# Nanobody variants against a globin-like protein

The target was a globin-like protein from Comamonadaceae.

Target sequence: MDTTAKRPLDADSITALVYGFYADVRADAQLGPLFDRAIGAHWDAHLARMVDFWSTVALGARSFKGDVFGKHMAVQGVEPGHFAIWLRLWGQRTDALFEPEVARELQQAAQGIARNLFRGYFG

Starting nanobody, numbered sequentially rather than by an antibody scheme: QLQLVESGGGLVQAGGSLRLSCTASGFSATMGWFRQGPGKEREFVASITVFKRKTYYADSVKGRFTISRDNAKNTLYLQMNSLKSEDTAVYYCATSLSLRYRGRLPEQYDYWGKGTRVTVSS

This is the structural model for those sequences.
């Protein structure tokens, strides 16, 4: 199977997106320590919640609640510049996995999420 | 912890206009307005998808109501013109996380406001 081919939007590709994106986040020199400190030993649970969140956003799954996301927004040490890095990594992964229309849709959703979180952190 | 704060309801004469607002504290992919009149079930009024700005309306309000969103203020609006007594209802703001829903059905929404009352007098 050619793993470089663009993927259709479905449960499997959302899982690949989330796992790949967070691997990129953990490898980043600025975001990696931030997320590792905040998440600690709970990475498996975090990834499962993020797959559920993005499945809800992108596929119309019915069950995700924002309370889980809000709990993780109490992360210490978040700086404005971290959002730019986060969005760049999301852009790179979505561009790699999906055709341009799907990638842009997911990127627009991420930009909306980032805007709301930024407002919550920095006013 | 998405919060929805509605405003703009009130008493207005038939033929008049009113503008409802709903401010959301978090990410929403689809936002909508529903209403519940006296002795009636909650019904769809209008919805807007946030990222493609597609709009949908109930047949009973097409041409009279306009849904819009101000992204800078994270605020949803419903401009209601040519109001009729049958528009009397509690109006509810609702939001969905999903990019896939057009927002015509109540079960497509994850969060609901407390409602704002609109009364249209003859």
């Amino acid at each position: 199977m050619d793993t470089t081919a663009k993927r259709p939007l479905d449960a499997d590709s959302i899982t690949a997106l989330v796992y790949g994106f967070y691997a990129d986040v953990r490898a980043d020199a600025q975001l990696g320590p931030l997320f590792d400190r905040a998440i600690g030993a709970h990475w498996d649970a975090h990834l499962a919640r993020m797959v559920d969140f993005w499945s809800t956003v992108a596929l119309g799954a019915r069950s995700f609640k924002g309370d889980v996301f809000g709990k993780h927004m109490a992360v210490q040490g978040v700086e404005p510049g971290h959002f730019a890095i986060w969005l760049r990594l999301w852009g790179q992964r979505t561009d790699a996995l999906f055709e341009p229309e799907v990638a842009r849709e997911l990127q627009q959703a991420a930009q909306g999420i980032a805007r709301n979180l930024f407002r919550g952190y920095f006013g | 912890q998405l919060q929805l704060v509605e405003s703009g309801g009130g008493l207005v004469q038939a033929g008049g206009s009113l503008r409802l607002s709903c401010t959301a504290s978090g990410f929403s992919a689809t936002m909508g307005w529903f209403r519940q009149g006296p002795g009636k079930e909650r019904e769809f009024v209008a919805s807007i998808t946030v990222f493609k700005r597609k709009t949908y309306y109930a047949d009973s309000v097409k041409g009279r109501f306009t849904i819009s969103r101000d992204n800078a203020k994270n605020t949803l609006y419903l401009q209601m013109n040519s109001l009729k007594s049958e528009d009397t209802a509690v109006y509810y703001c609702a939001t969905s996380l999903s990019l896939r829903y057009r927002g015509r059905l109540p079960e497509q929404y994850d969060y609901w406001g407390k409602g704002t009352r609109v009364t249209v007098s003859s």

All structures and outcomes here were computed, not measured.

## Round 1: R53G

Predicted affinity for the target after R53G was essentially unchanged. Neither the binder's arginine nor the glycine replacing it held a steady contact with the target. The neighbouring binder K52 lost its salt bridge to target E101 at no evident cost. The starting design remained the running best.

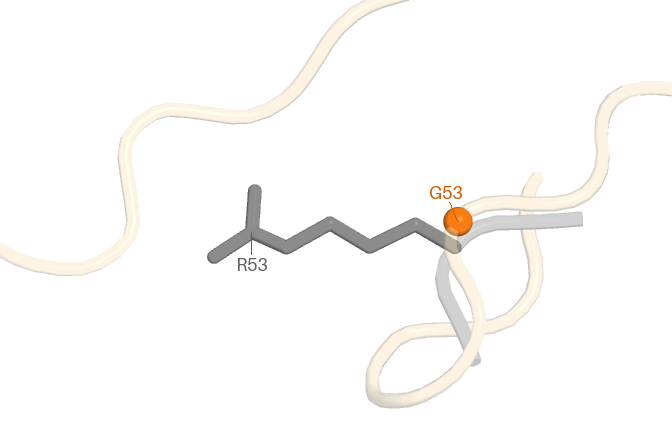
R53G, with the old side chain in gray and the new in orange; target residues, blue in the close-ups, are too distant to appear here. Only one of the repeated predictions is pictured each time, with dashes for its possible hydrogen bonds; only those that persist from model to model count as bonds in the text.

## Round 2: F27P+L99H

In the F27P+L99H variant, modelled recognition of the target was poorer than in the running best. Binder F27 had rested against the helical target residues A109, G112 and I113. Binder L99 had packed against target V57 and E105, with a backbone-to-backbone hydrogen bond to V57.

The variant could not be placed reliably and was dropped. Removing an aromatic ring or making a hydrophobic contact more polar could each have hurt, but the effects were not separated.

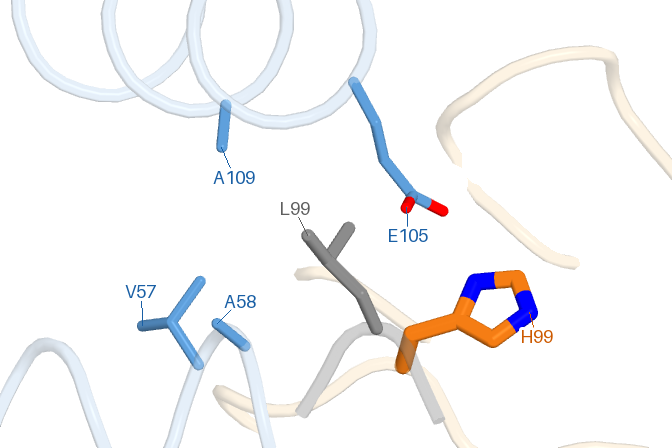
L99H, with the variant laid onto the earlier design's pose beside target V57, A58, E105 and A109.

## Round 3: F51T+R100Y

The F51T+R100Y variant was predicted to bind far less tightly than the running best. Binder F51 had lain against target Q108 and A109, and binder R100 against target A58 and L59. With both replaced, no dependable binding mode emerged. The loss could not be assigned to either mutation, and neither was kept.

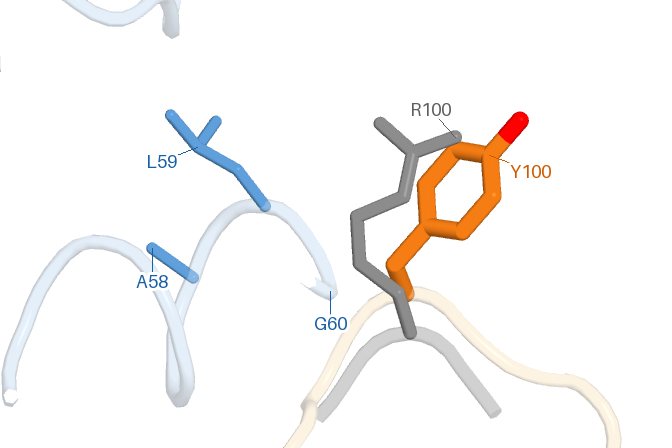
R100Y beside target A58, L59 and G60.

## Round 4: R100F

In short, the prediction for R100F was far worse. Binder R100 had packed against target A58 and L59, and changing it alone left the nanobody's placement uncertain. A rigid, uncharged ring was probably a poor substitute for a flexible, positively charged chain near the acidic target E105. Arginine stayed.

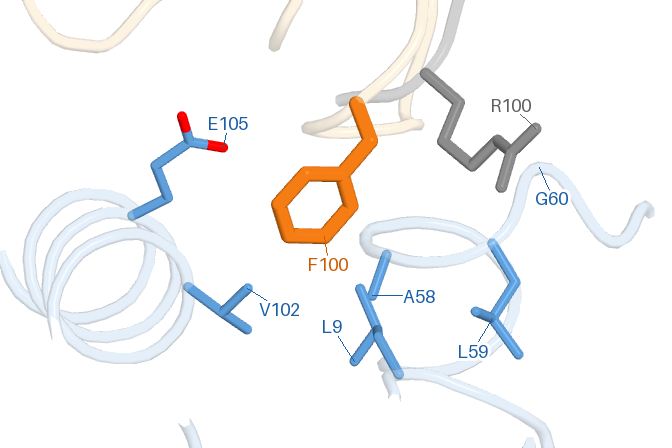
R100F among target L9, A58, L59, G60, V102 and E105.

## Round 5: K52S

Computed binding strength for K52S was far lower than for the running best. Binder K52 had formed a salt bridge with target E101, which a short, neutral serine cannot make, and the variant had no well-defined position on the target. However, that bridge had vanished harmlessly in round 1, so the contacts did not explain the drop. Lysine was retained.

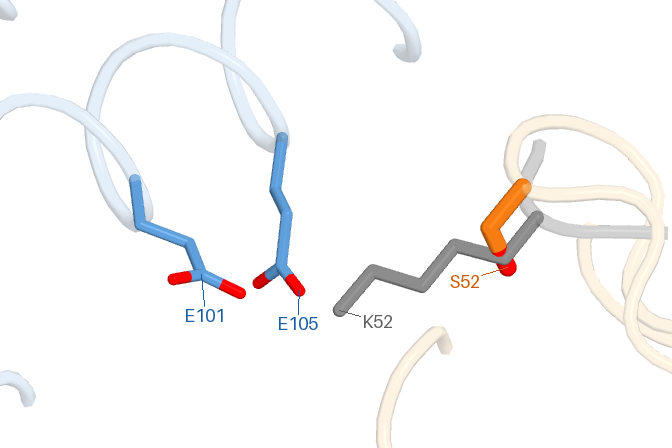
K52S near target E101 and E105.

## Round 6: L97V

Expected affinity for the target after L97V was reduced. Binder L97 had sat against the helical target residues F53 and T56, whereas the valine variant gave no trustworthy arrangement. Valine is also hydrophobic, but it is shorter and branches closer to the backbone, so it may have fitted this surface less well. The mutation was discarded.

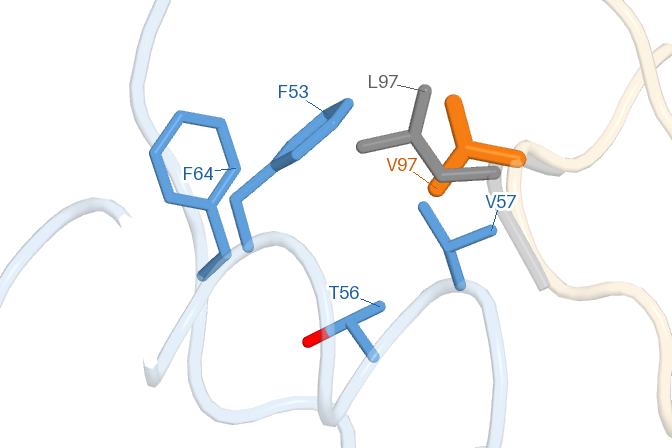
L97V with target F53, T56, V57 and F64.

## Round 7: Q108E

In the Q108E variant, predicted recognition of the target improved over the running best. Binder Q108 had made no lasting target contact, and the glutamate only grazed R62 in a target loop. A negative charge near that arginine may have added electrostatic attraction, although no salt bridge was modelled. Q108E was carried forward.

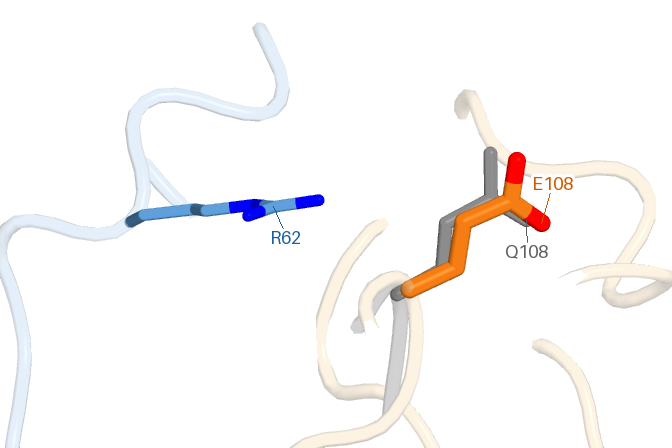
Binder mutation Q108E beside target R62.

## Round 8: Y101D

The Y101D variant was expected to bind about as tightly as the running best. Binder Y101 had packed against target G60 and hydrogen-bonded to its backbone, while aspartate formed a salt bridge with target R62 instead. Hydrogen bonds were also lost between binder S98 and the target T56 backbone, and between the binder E107 backbone and target R62. The new charge pair seemingly only offset these losses, and tyrosine stayed.

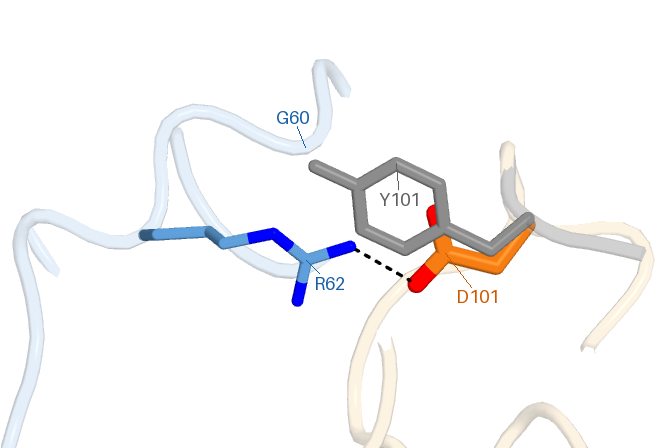
Y101D with target G60 and R62.

## Round 9: V50L

In a word, the prediction for V50L was better. Binder V50 had lacked a stable contact, but leucine packed against the helical target residues Q108 and A109, and its backbone hydrogen-bonded to that glutamine. Binder F51 shifted from those residues toward target E101 and R104, and binder L99 gained contact with target A109.

The longer side chain probably let the binder cover more of this helix. V50L joined Q108E in the running best.

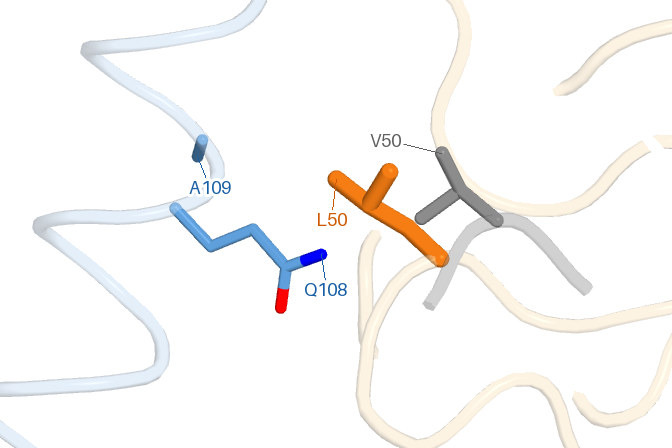
V50L against target Q108 and A109.

## Round 10: G26V+F51L

Modelled binding strength for G26V+F51L was higher than for the running best. Binder G26 had just brushed target N116, and valine lightly touched both N116 and F69. Binder F51 had lain against target E101, R104 and E105, whereas leucine settled on E105 and Q108.

Binder Y101 gained packing against target G60. Meanwhile, binder L50 lost its hydrogen bond and close packing with target Q108, and binder K52 lost its bridge to target E101. These mixed changes offered no clear explanation, and neither mutation could be credited alone. Both were carried forward.

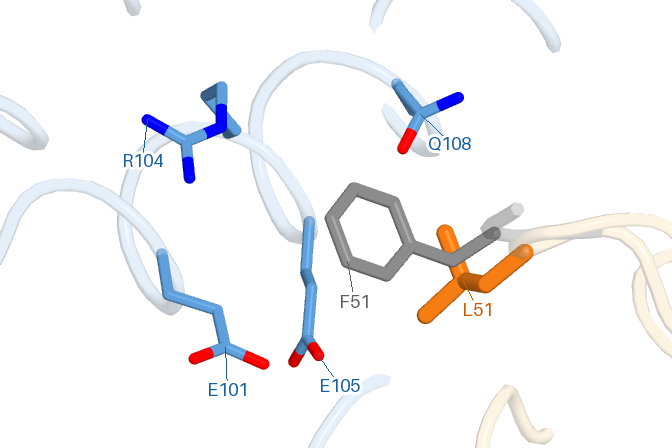
F51L alongside target E101, R104, E105 and Q108.

## Round 11: Y109W

Predicted affinity for the target after Y109W was sharply reduced. Binder Y109 had made only glancing contact with target R62, yet the variant could not be positioned with confidence. So slight a contact did not account for the result, although the larger ring might have disturbed the binder's own loop. Tyrosine was kept.

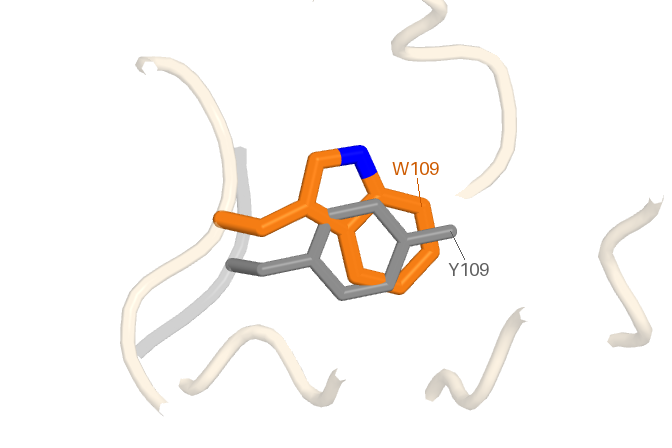
Y109W, with the variant laid onto the earlier design's pose and no target residue near enough to draw.

## Round 12: R100F

In the R100F variant, now made on the updated background, computed recognition of the target was far poorer than in the running best. Here binder R100 had hydrogen-bonded to the target A58 backbone, packed against L59 and formed a salt bridge with E105. A phenylalanine side chain can supply neither polar interaction, and no reliable complex emerged. Together with round 4, this suggested that the site favored arginine's charge and hydrogen bonding over hydrophobic bulk. R100 stayed.

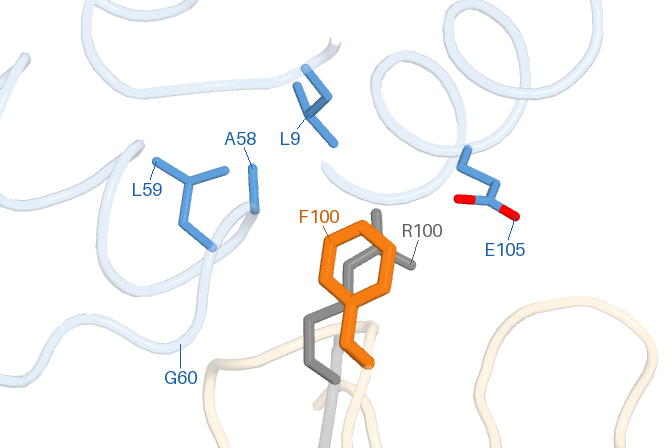
R100F among target L9, A58, L59, G60 and E105.

## Round 13: L97W

Taken alone, L97W was predicted to make binding less tight than in the running best. Binder L97 had rested on target T56 and F64. Tryptophan kept F64 and reached target F53 and V68, but gave up T56. Since the smaller valine had also fared worse, this patch appeared to reward leucine's size and shape more than hydrophobicity as such. L97W was set aside.

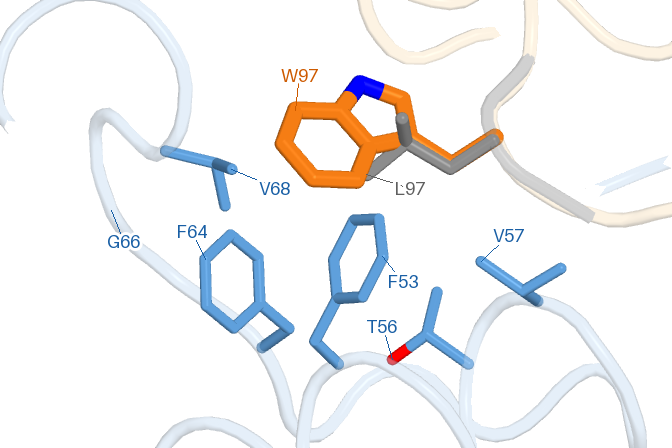
L97W with target F53, T56, V57, F64, G66 and V68.

## Round 14: F27W+L50V

Summed up in a word, the computed outcome of F27W+L50V was worse. Tryptophan kept binder F27's contacts with target V57, A109, G112 and I113, and added N116. Valine lost binder L50's light touch on target Q108 and A109. Binder L99 traded target A109 for E105, and binder R100 gained packing against target A58.

Undoing the favorable mutation of round 9 may have contributed, but the effect of F27W was not isolated. Neither mutation was adopted.

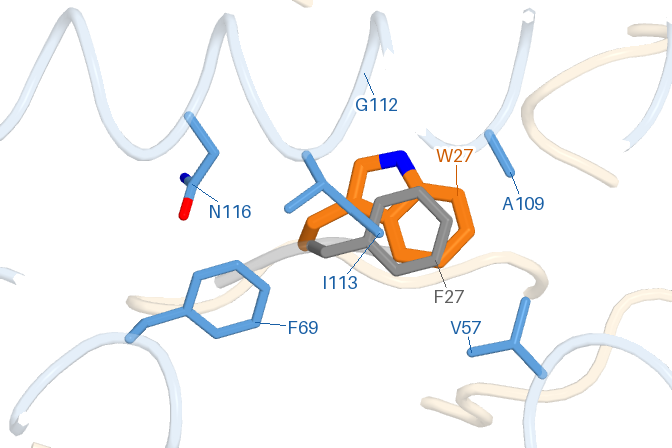
F27W against target V57, F69, A109, G112, I113 and N116.

## Round 15: F27I

Expected binding strength for F27I was far lower than for the running best. Binder F27 had covered target V57, A109, G112 and I113, and the isoleucine variant found no convincing placement. Small residues such as alanine and glycine leave a shallow hollow on a helix, which a flat ring probably filled better than a shorter, branched chain. Phenylalanine was retained.

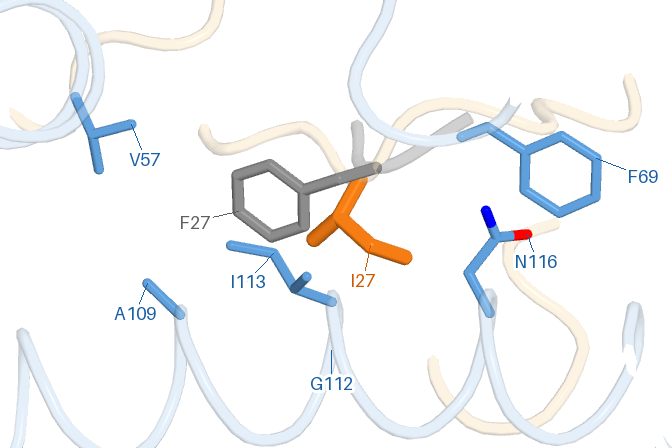
F27I against target V57, F69, A109, G112, I113 and N116.

## Overall best design

The best design was the round 10 variant, carrying G26V+V50L+F51L+Q108E. Its predicted binding was far better than that of the start, and its interface was modelled with confidence.

Final sequence: QLQLVESGGGLVQAGGSLRLSCTASVFSATMGWFRQGPGKEREFVASITLLKRKTYYADSVKGRFTISRDNAKNTLYLQMNSLKSEDTAVYYCATSLSLRYRGRLPEEYDYWGKGTRVTVSS

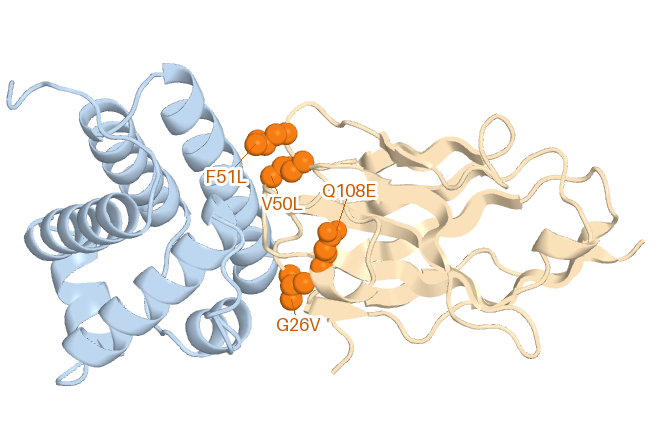
The whole final complex, with the target in pale blue, the binder in pale orange and the side chains that differ from the start as orange spheres.

## What this target wants from a binder

The predictions favored closely fitted hydrophobic side chains: binder F27 over target V57, A109, G112 and I113, binder L97 on target T56 and F64, and binder L99 on target V57 and A109. Leucine was preferred to valine at binder position 50, while L51 was favored jointly with V26.

Polar contacts surrounded this packing. Binder R100 linked target A58 and E105, and binder S98, L99 and Y101 hydrogen-bonded to the target backbone at T56, V57 and G60. Binder A72, N74 and E107, none of them varied, hydrogen-bonded to target R119, N116 and R62, respectively. The predictions also favored glutamate at binder position 108, near target R62.

On the binder, the predictions argued most strongly against isoleucine at 27, serine at 52, phenylalanine at 100 and tryptophan at 109, and also against valine or tryptophan at 97. A longer list of contacts or a new salt bridge did not by itself mean better predicted binding.